# An antibody Fv against a tail assembly chaperone

The target is a tail assembly chaperone: MTSKNTPAAAEALGEIIPFAFEGKDFAVAPSSEWSFDAIEAYEEGRVLAFLREILDETSFKTLRAMKPKASVLGEFVGALQKAAGIAGN

The starting Fv, numbered sequentially along each chain: VH: QVQLVQSGAEVKKPGSSVKVSCKASGYTWKLPRQSWVRQAPGQGLEYLGYIIPIRDSQNYNDKFKGRVTITADKSTSTAYMELSSLRSEDTAVYYCARDEDFSFKLSLEVWGQGTMVTVSS VL: DVVMTQSPLSLPVTLGQPASISCRSSQSLVDQLANTVLYWFQQRPGQSPRRLIYKASNRDSGVPDRFSGSGSGTDFTLKISRVEAEDVGVYYCMQSIQKTVTFGQGTKLEIK

The predicted pose of the binder on its target:
Amino acid sequence: MTSKNTPAAAEALGEIIPFAFEGKDFAVAPSSEWSFDAIEAYEEGRVLAFLREILDETSFKTLRAMKPKASVLGEFVGALQKAAGIAGN
Amino acid sequence: QVQLVQSGAEVKKPGSSVKVSCKASGYTWKLPRQSWVRQAPGQGLEYLGYIIPIRDSQNYNDKFKGRVTITADKSTSTAYMELSSLRSEDTAVYYCARDEDFSFKLSLEVWGQGTMVTVSS
Amino acid sequence: DVVMTQSPLSLPVTLGQPASISCRSSQSLVDQLANTVLYWFQQRPGQSPRRLIYKASNRDSGVPDRFSGSGSGTDFTLKISRVEAEDVGVYYCMQSIQKTVTFGQGTKLEIK
């Protein structure tokens, strides 16, 4: 699943989008699969609530275990954005 | 790259309404925010609101207190801004602008050419 | 509301010389992700605004490297290392820490 598809291809197929951050693997849902709660959190700027909704359970637990400070969390969101936001290029 | 093309200039009387269109062309990702900003002659920039067209969700600047309505037509990739109960101080160039990538905060990445709206009696 | 204050409001500059524009916000622009949500725009005469700098210090694609942004918290600066004729226009800072974004008053850059 994660190793063969580009982010754009995964988005088009409704598949999980893989990405790496600080040597760990993460998976985020394509935007077509984001729940109402995810979209609401996004629109309201509630970052952690949003991440909880769109990361798979394992990925969110990995992130939580890292106990990231604000700057590291910002870098993580940047990596996620790059993985998801390259779609359509 | 996304391009934003707006409708033409309008001359309106006080008390009427104006509806400005903004058509997006080129590639877009799924949850862009499309914003409206205005500029009175010789003045600075003022935010009106945005829409996320695919979700039909809006945010408005409370200053306009229900006079502004932002809508979108996904089938034509066109957003609309309607300003009602026009006053002479609403004379301005109205711009649409877009954020085309995922972000939590507005950044106004791409701008339309602007639409002059003149309100005169 | 976050108030954005620019100085100077008028900036005459000799071609080839540096220019510096200051922007101050009434509150911190650092968000929960440690991003500084401060943006710079250029508006050439008769044209739409164009974003030059995002997140305080990052140049947009196609923006010449003579433009740089710096600062943190509440105090920000846009610098042009060597002013060229095409740099004439009005420069605006903008904050997006709140849902209602606000702009500075603008700085009119002119060649003297």
């Amino acid at each position: 699943m994660t190793s063969k598809n580009t982010p754009a291809a995964a988005e088009a197929l409704g598949e999980i989008i893989p990405f790496a951050f600080e040597g760990k693997d993460f998976a985020v849902a394509p935007s077509s699969e984001w729940s109402f709660d995810a979209i609401e959190a996004y629109e309201e700027g509630r970052v952690l609530a949003f991440l909880r909704e769109i990361l798979d359970e394992t990925s969110f637990k990995t992130l939580r275990a890292m106990k990231p400070k604000a700057s590291v969390l910002g870098e993580f969101v940047g990596a996620l954005q790059k993985a998801a936001g390259i779609a359509g290029n | 790259q996304v391009q934003l093309v707006q409708s033409g200039a309008e001359v309106k009387k006080p008390g009427s309404s104006v509806k400005v269109s903004c058509k997006a062309s080129g590639y877009t990702w799924k949850l862009p925010r499309q914003s409206w900003v205005r500029q009175a002659p010789g003045q600075g920039l003022e935010y009106l609101g945005y829409i996320i067209p695919i979700r039909d969700s809006q945010n408005y600047n409370d200053k306009f207190k229900g006079r502004v309505t932002i809508t979108a037509d996904k089938s034509t990739s066109t957003a609309y801004m309607e300003l009602s109960s026009l006053r002479s101080e609403d004379t301005a160039v109205y711009y649409c602008a877009r954020d085309e990538d995922f972000s939590f905060k507005l950044s106004l990445e791409v701008w339309g050419q602007g639409t002059m709206v003149t309100v005169s009696s | 509301d976050v108030v954005m204050t620019q100085s100077p409001l008028s900036l005459p500059v000799t071609l080839g010389q540096p220019a510096s524009i200051s922007c101050r916000s009434s509150q911190s622009l650092v968000d929960q992700l440690a991003n500084t949500v401060l943006y710079w725009f250029q508006q050439r005469p008769g044209q739409s605004p164009r974003r030059l700098i995002y997140k305080a210090s990052n140049r947009d694609s196609g923006v010449p490297d003579r433009f740089s942004g710096s600062g943190s918290g509440t105090d920000f600066t846009l610098k042009i290392s060597r002013v060229e004729a095409e740099d004439v226009g009005v420069y605006y800072c903008m904050q997006s820490i709140q849902k209602t974004v606000t702009f500075g008053q603008g700085t009119k850059l002119e060649i003297k």

All structures and effects on binding described here are computed predictions, not measurements.

## The heavy loops around target Y42, and light CDR1

Trial 1 combines heavy F102I with light N35Y and scores above the starting design. Heavy I102 gives up target W34 and L80 but reaches I86 and makes a backbone hydrogen bond to Q81. Light N35 has no steady partner, whereas the longer tyrosine rests on target G74 and hydrogen-bonds to its backbone. Glycine leaves room for a ring to approach a helix, which may help, though neither mutation is isolated. Both enter the working design.

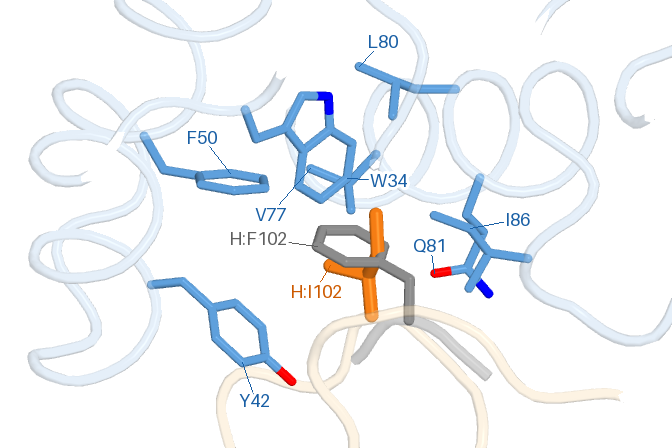
Heavy F102I, with the old side chain gray, the new one orange, and target residues including Y42, Q81 and I86 blue. Here and below, any dashes link polar atoms that lie close in one sampled model; the discussion ignores those that don't recur across predictions.

Trial 2, heavy W29P with heavy L31F, is predicted to impair binding and is dropped. Both original residues lie against target W34 and Y42. Proline removes a broad ring and constrains the backbone, while phenylalanine may crowd the site, but the variant cannot be placed reliably enough to tell.

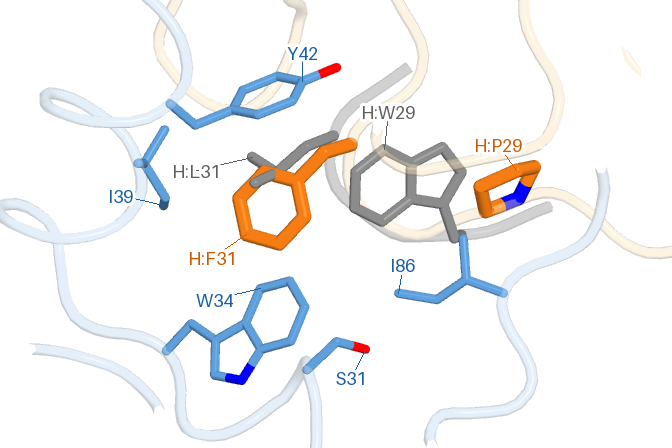
Heavy W29P and L31F near target W34, I39, Y42 and I86.

Heavy R55K, heavy F104T and light Y35R make up trial 3, which scores far below the working design. Its placement is also uncertain. At stake are the salt bridges from heavy R55 to target E40 and E43, the fit of heavy F104 among target Y42, G45, V47 and F50, and the light Y35 contact with target G74.

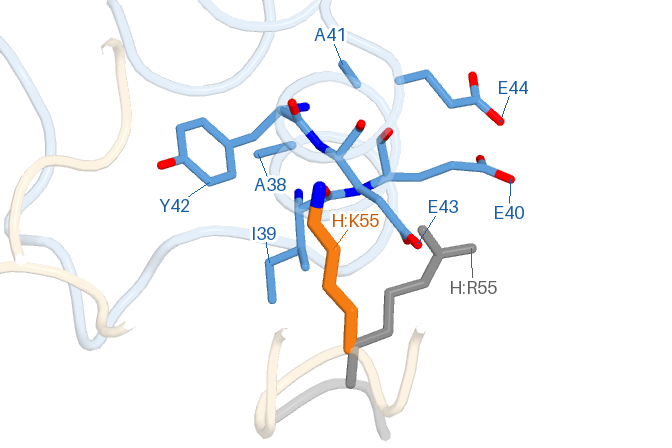
Heavy R55K, with the variant laid onto the earlier design's pose, near target I39, E40 and E43.

In trial 4, heavy S103Q alone is predicted to be damaging. Serine and glutamine make the same backbone hydrogen bond to target Y42, so the contacts do not explain the result. Serine stays.

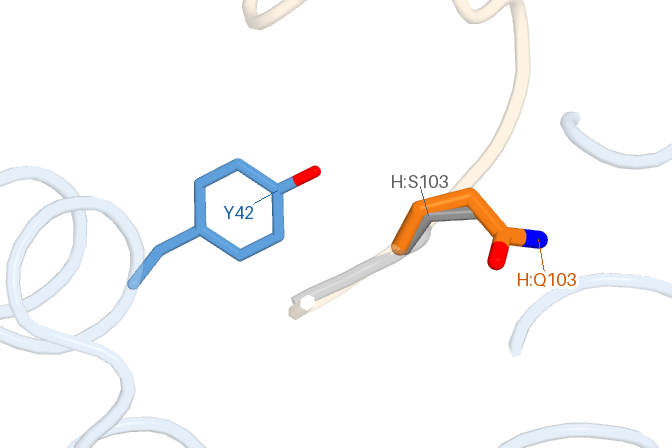
Heavy S103Q beside target Y42.

Trial 5 tests heavy F104W, which is predicted to impair binding severely. No dependable arrangement emerges for the variant. The largely nonpolar pocket that holds phenylalanine may be too small for tryptophan's double ring.

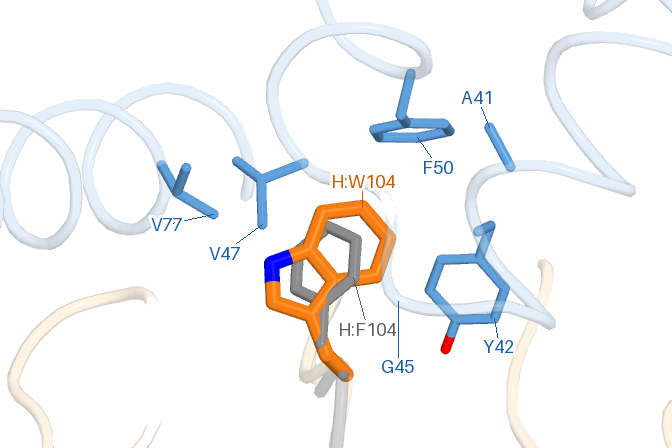
Heavy F104W among target Y42, G45, V47 and F50.

## Heavy CDR2 and CDR3

Heavy I52F, in trial 6, is predicted to improve binding and is kept. Isoleucine touches only target E43, while phenylalanine spans I39, Y42 and E43. This wider cover of the helix appears to outweigh the loss of the heavy R33 hydrogen bond to target Y42 and of heavy K30 contacts with target S31 and S32.

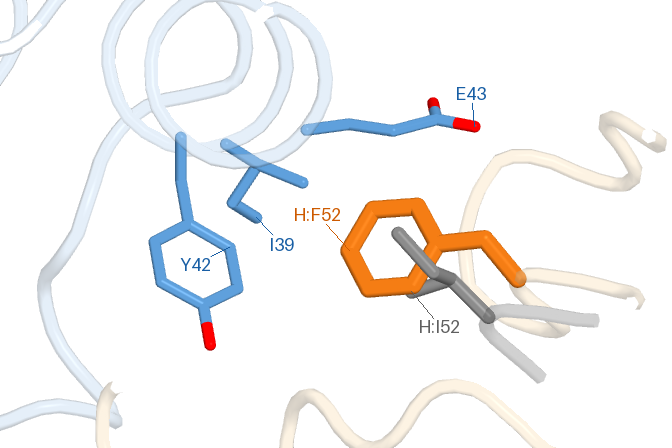
Heavy I52F against target I39, Y42 and E43.

Trial 7 pairs heavy R55L with heavy I102F and scores above the working design. Leucine forfeits the salt bridges to target E40 and E43 but still lies along both and adds F36, while heavy R33 and Y50 take up polar bonds to target E43. The restored heavy F102 loses the hydrogen bond to target Q81 and adds contacts with W34 and F50. Extra nonpolar burial at either site could account for the gain, and both mutations carry forward.

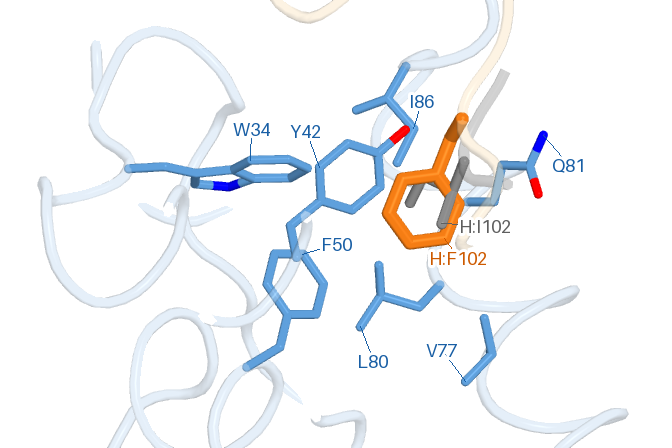
Heavy I102F among target W34, Y42, F50, Q81 and I86.

With heavy F104Y, trial 8 scores far below the working design. Tyrosine keeps target Y42 and V47 but loses G45 and F50. The only addition is a hydroxyl, which suggests that the pocket lacks either the room or a hydrogen-bond partner for it.

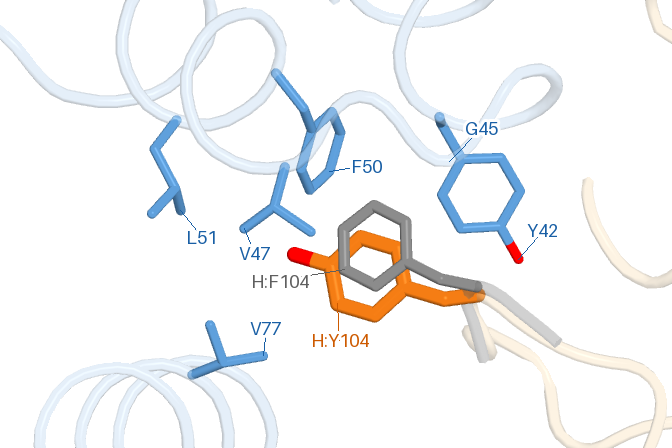
Heavy F104Y near target Y42, G45, V47 and F50.

## Light CDR1 and the aromatic patch

Trial 9 brings heavy W29F, heavy S103D and light Y35N, a set predicted to be tolerated, with about no change. The smaller heavy F29 keeps target I86 but loses W34, heavy D103 retains the backbone bond to target Y42, and light N35 lets go of target G74. A new hydrogen bond from heavy D101 to the target G88 backbone may offset the losses. The working design stays as it is.

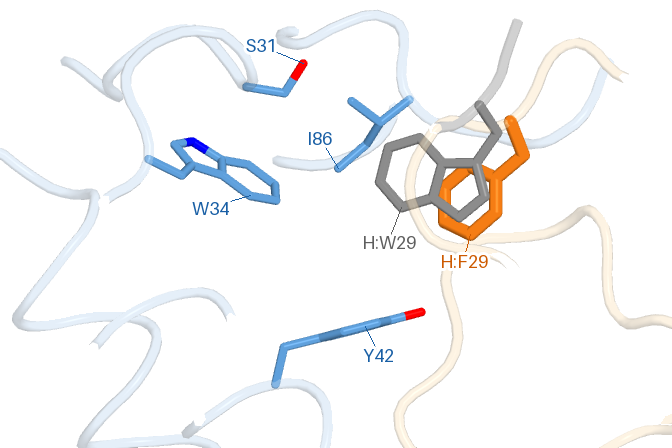
Heavy W29F near target W34, Y42 and I86.

Light A34G, Y35F and T100Q, in trial 10, are together predicted to be strongly damaging. Glycine loses alanine's contacts with target A70 and S71, and phenylalanine stays on target G74 without the hydrogen bond. Light position 100 has no steady target contact in either form. A looser light CDR1 is a plausible cause, but the three effects cannot be separated.

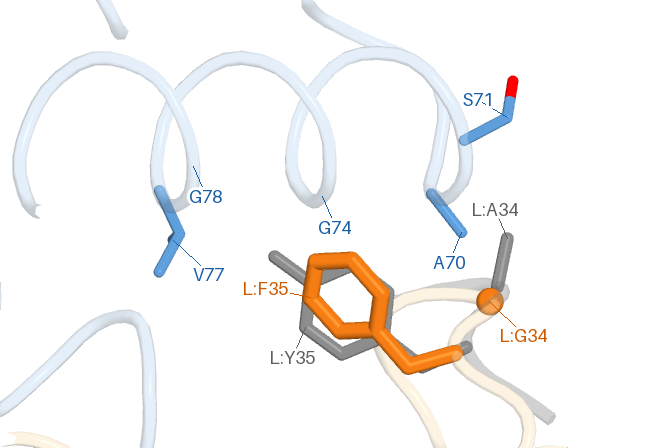
Light A34G and Y35F beside target A70, S71 and G74.

Trial 11, heavy F102L with light Y35N, scores below the working design. Leucine reaches the same target residues as phenylalanine and adds a backbone bond to Q81. Light N35 again leaves target G74, and light L33 loses target V77. Since light Y35N is also part of the tolerated set in trial 9, it cannot simply take the blame.

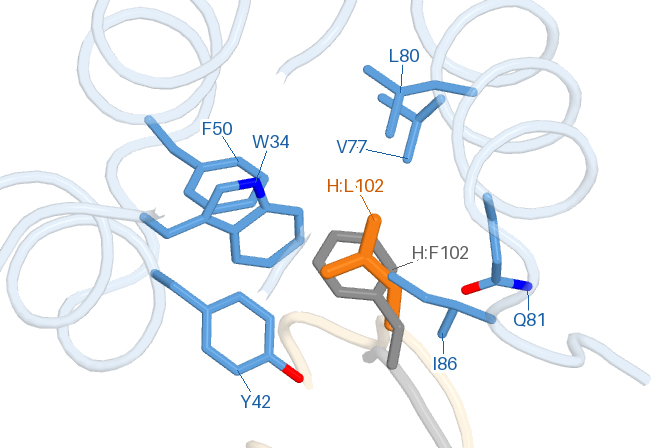
Heavy F102L among target W34, Y42, F50, Q81 and I86.

## Target E43 and the surrounding helices

In trial 12, heavy L31I, E100D and F104I are predicted to impair binding greatly. Heavy I31 loses target I39, and heavy I104 loses target G45 and F50, while heavy position 100 has no steady partner before or after. Several contacts with target E43 also disappear. Isoleucine branches close to the backbone and may be the wrong shape for either site.

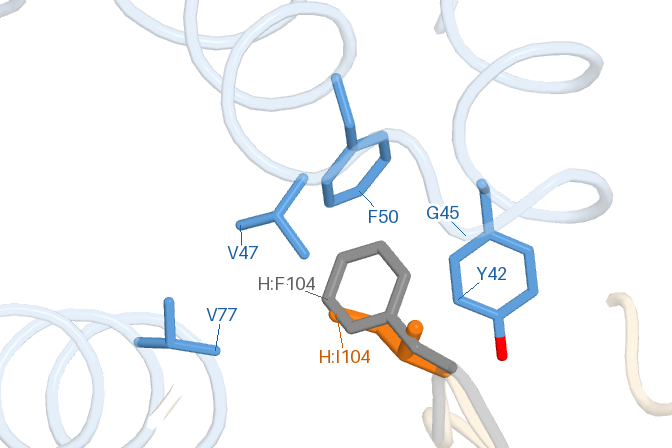
Heavy F104I near target Y42, G45, V47 and F50.

Trial 13 joins heavy F52K to heavy S103L and scores far below the working design. Lysine keeps only target Y42 and forms no salt bridge with nearby E43, so an opposite charge does not guarantee a pairing. Leucine trades the backbone bond to target Y42 for contact with V77. Heavy R33 and Y50 also lose their bonds to target E43, which a new one from heavy S57 apparently cannot make up for.

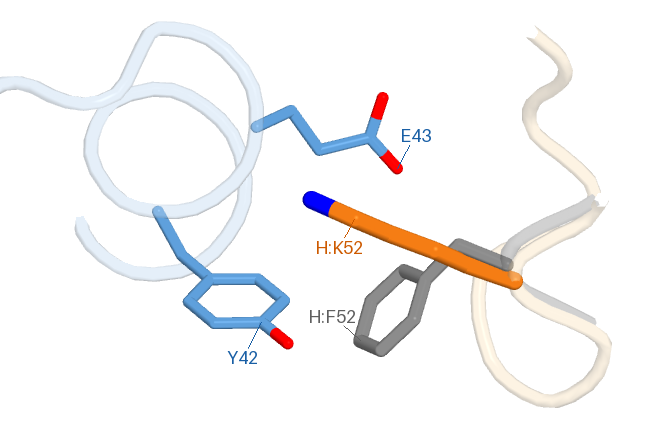
Heavy F52K, with the old binder laid onto the new pose, beside target Y42 and E43.

Heavy Y50R, heavy D101S and light A34D, in trial 14, are predicted to be advantageous, and all join the working design. Arginine replaces tyrosine's hydrogen bond to target E43 with a salt bridge. Heavy S57 also bonds to that glutamate, while light K99 loses its bridge to it. Heavy S101 leaves target A87 and only grazes Y42, and light D34 keeps target A70 and S71. The rearranged network around target E43 is a reasonable explanation, though no mutation is tested alone.

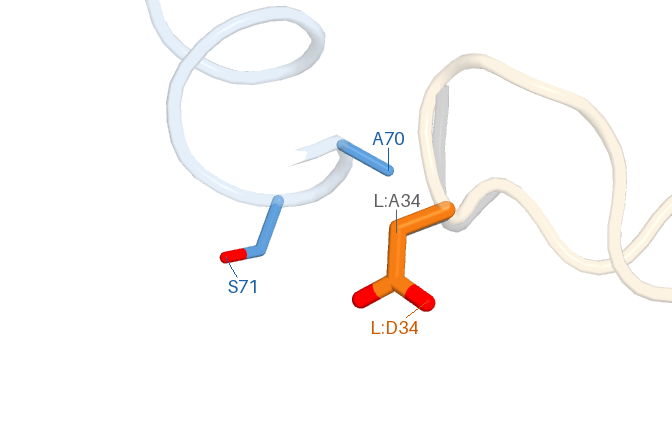
Light A34D beside target A70 and S71.

Trial 15 combines heavy K30S, F52N and F104M and is predicted to be highly damaging. Serine gives up only glancing contacts with target S31 and S32. Asparagine hydrogen-bonds to target E43 but uncovers I39 and Y42, and heavy S57 loses its own bond. Methionine reaches the same pocket residues as phenylalanine. The loss of either flat ring may be responsible.

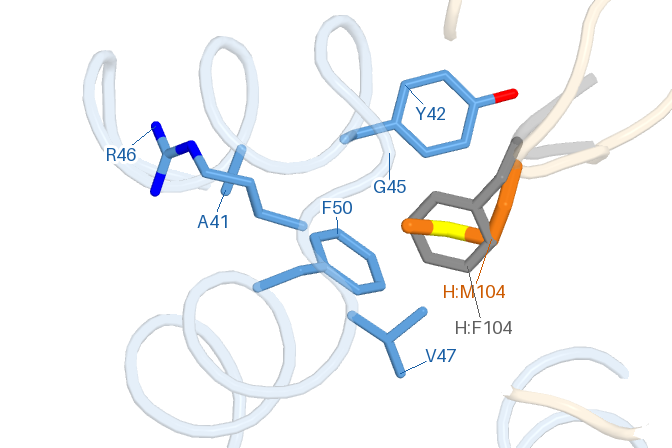
Heavy F104M among target Y42, G45, V47 and F50.

## The whole interface

The best design is that of trial 14, which scores far above the start and has a confidently predicted interface. It differs from the start by heavy Y50R, I52F, R55L and D101S, and light A34D and N35Y.

Its sequence: VH: QVQLVQSGAEVKKPGSSVKVSCKASGYTWKLPRQSWVRQAPGQGLEYLGRIFPILDSQNYNDKFKGRVTITADKSTSTAYMELSSLRSEDTAVYYCARDESFSFKLSLEVWGQGTMVTVSS VL: DVVMTQSPLSLPVTLGQPASISCRSSQSLVDQLDYTVLYWFQQRPGQSPRRLIYKASNRDSGVPDRFSGSGSGTDFTLKISRVEAEDVGVYYCMQSIQKTVTFGQGTKLEIK

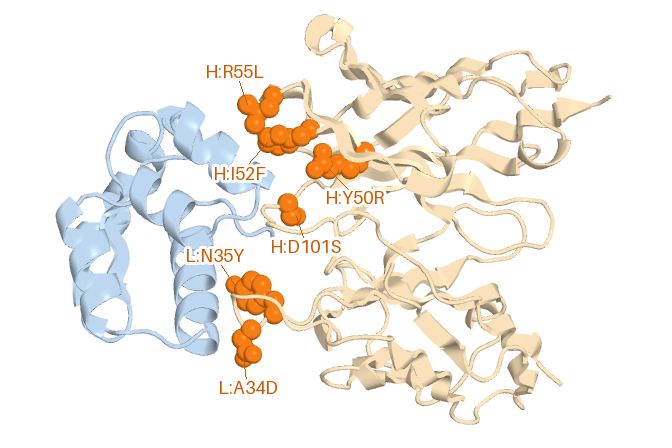
The final complex, with the target pale blue, the binder pale orange, and side chains that differ from the start as orange spheres.

The predictions favor nonpolar cover around target Y42. Single mutations give the clearest support to phenylalanine at heavy 104, in the pocket by target G45, V47 and F50, and at heavy 52, across target I39 and Y42. Heavy W29, L31, L55 and F102 extend that cover, though the evidence for them comes from combined mutations. Beside this patch, target E43 is met by positive or hydrogen-bonding side chains at heavy R33, R50 and S57. Light Q32, L33, D34 and Y35 hold the neighboring surface, from target G45 to the helix around G74.

The predictions disfavor enlarging heavy F104 or adding a hydroxyl to it, and every variant that replaces it scores far lower. They also argue against glutamine in place of heavy S103 and, less directly, against polar residues at heavy 52, replacing heavy L31, or trimming the light CDR1 contacts at positions 34 and 35 together.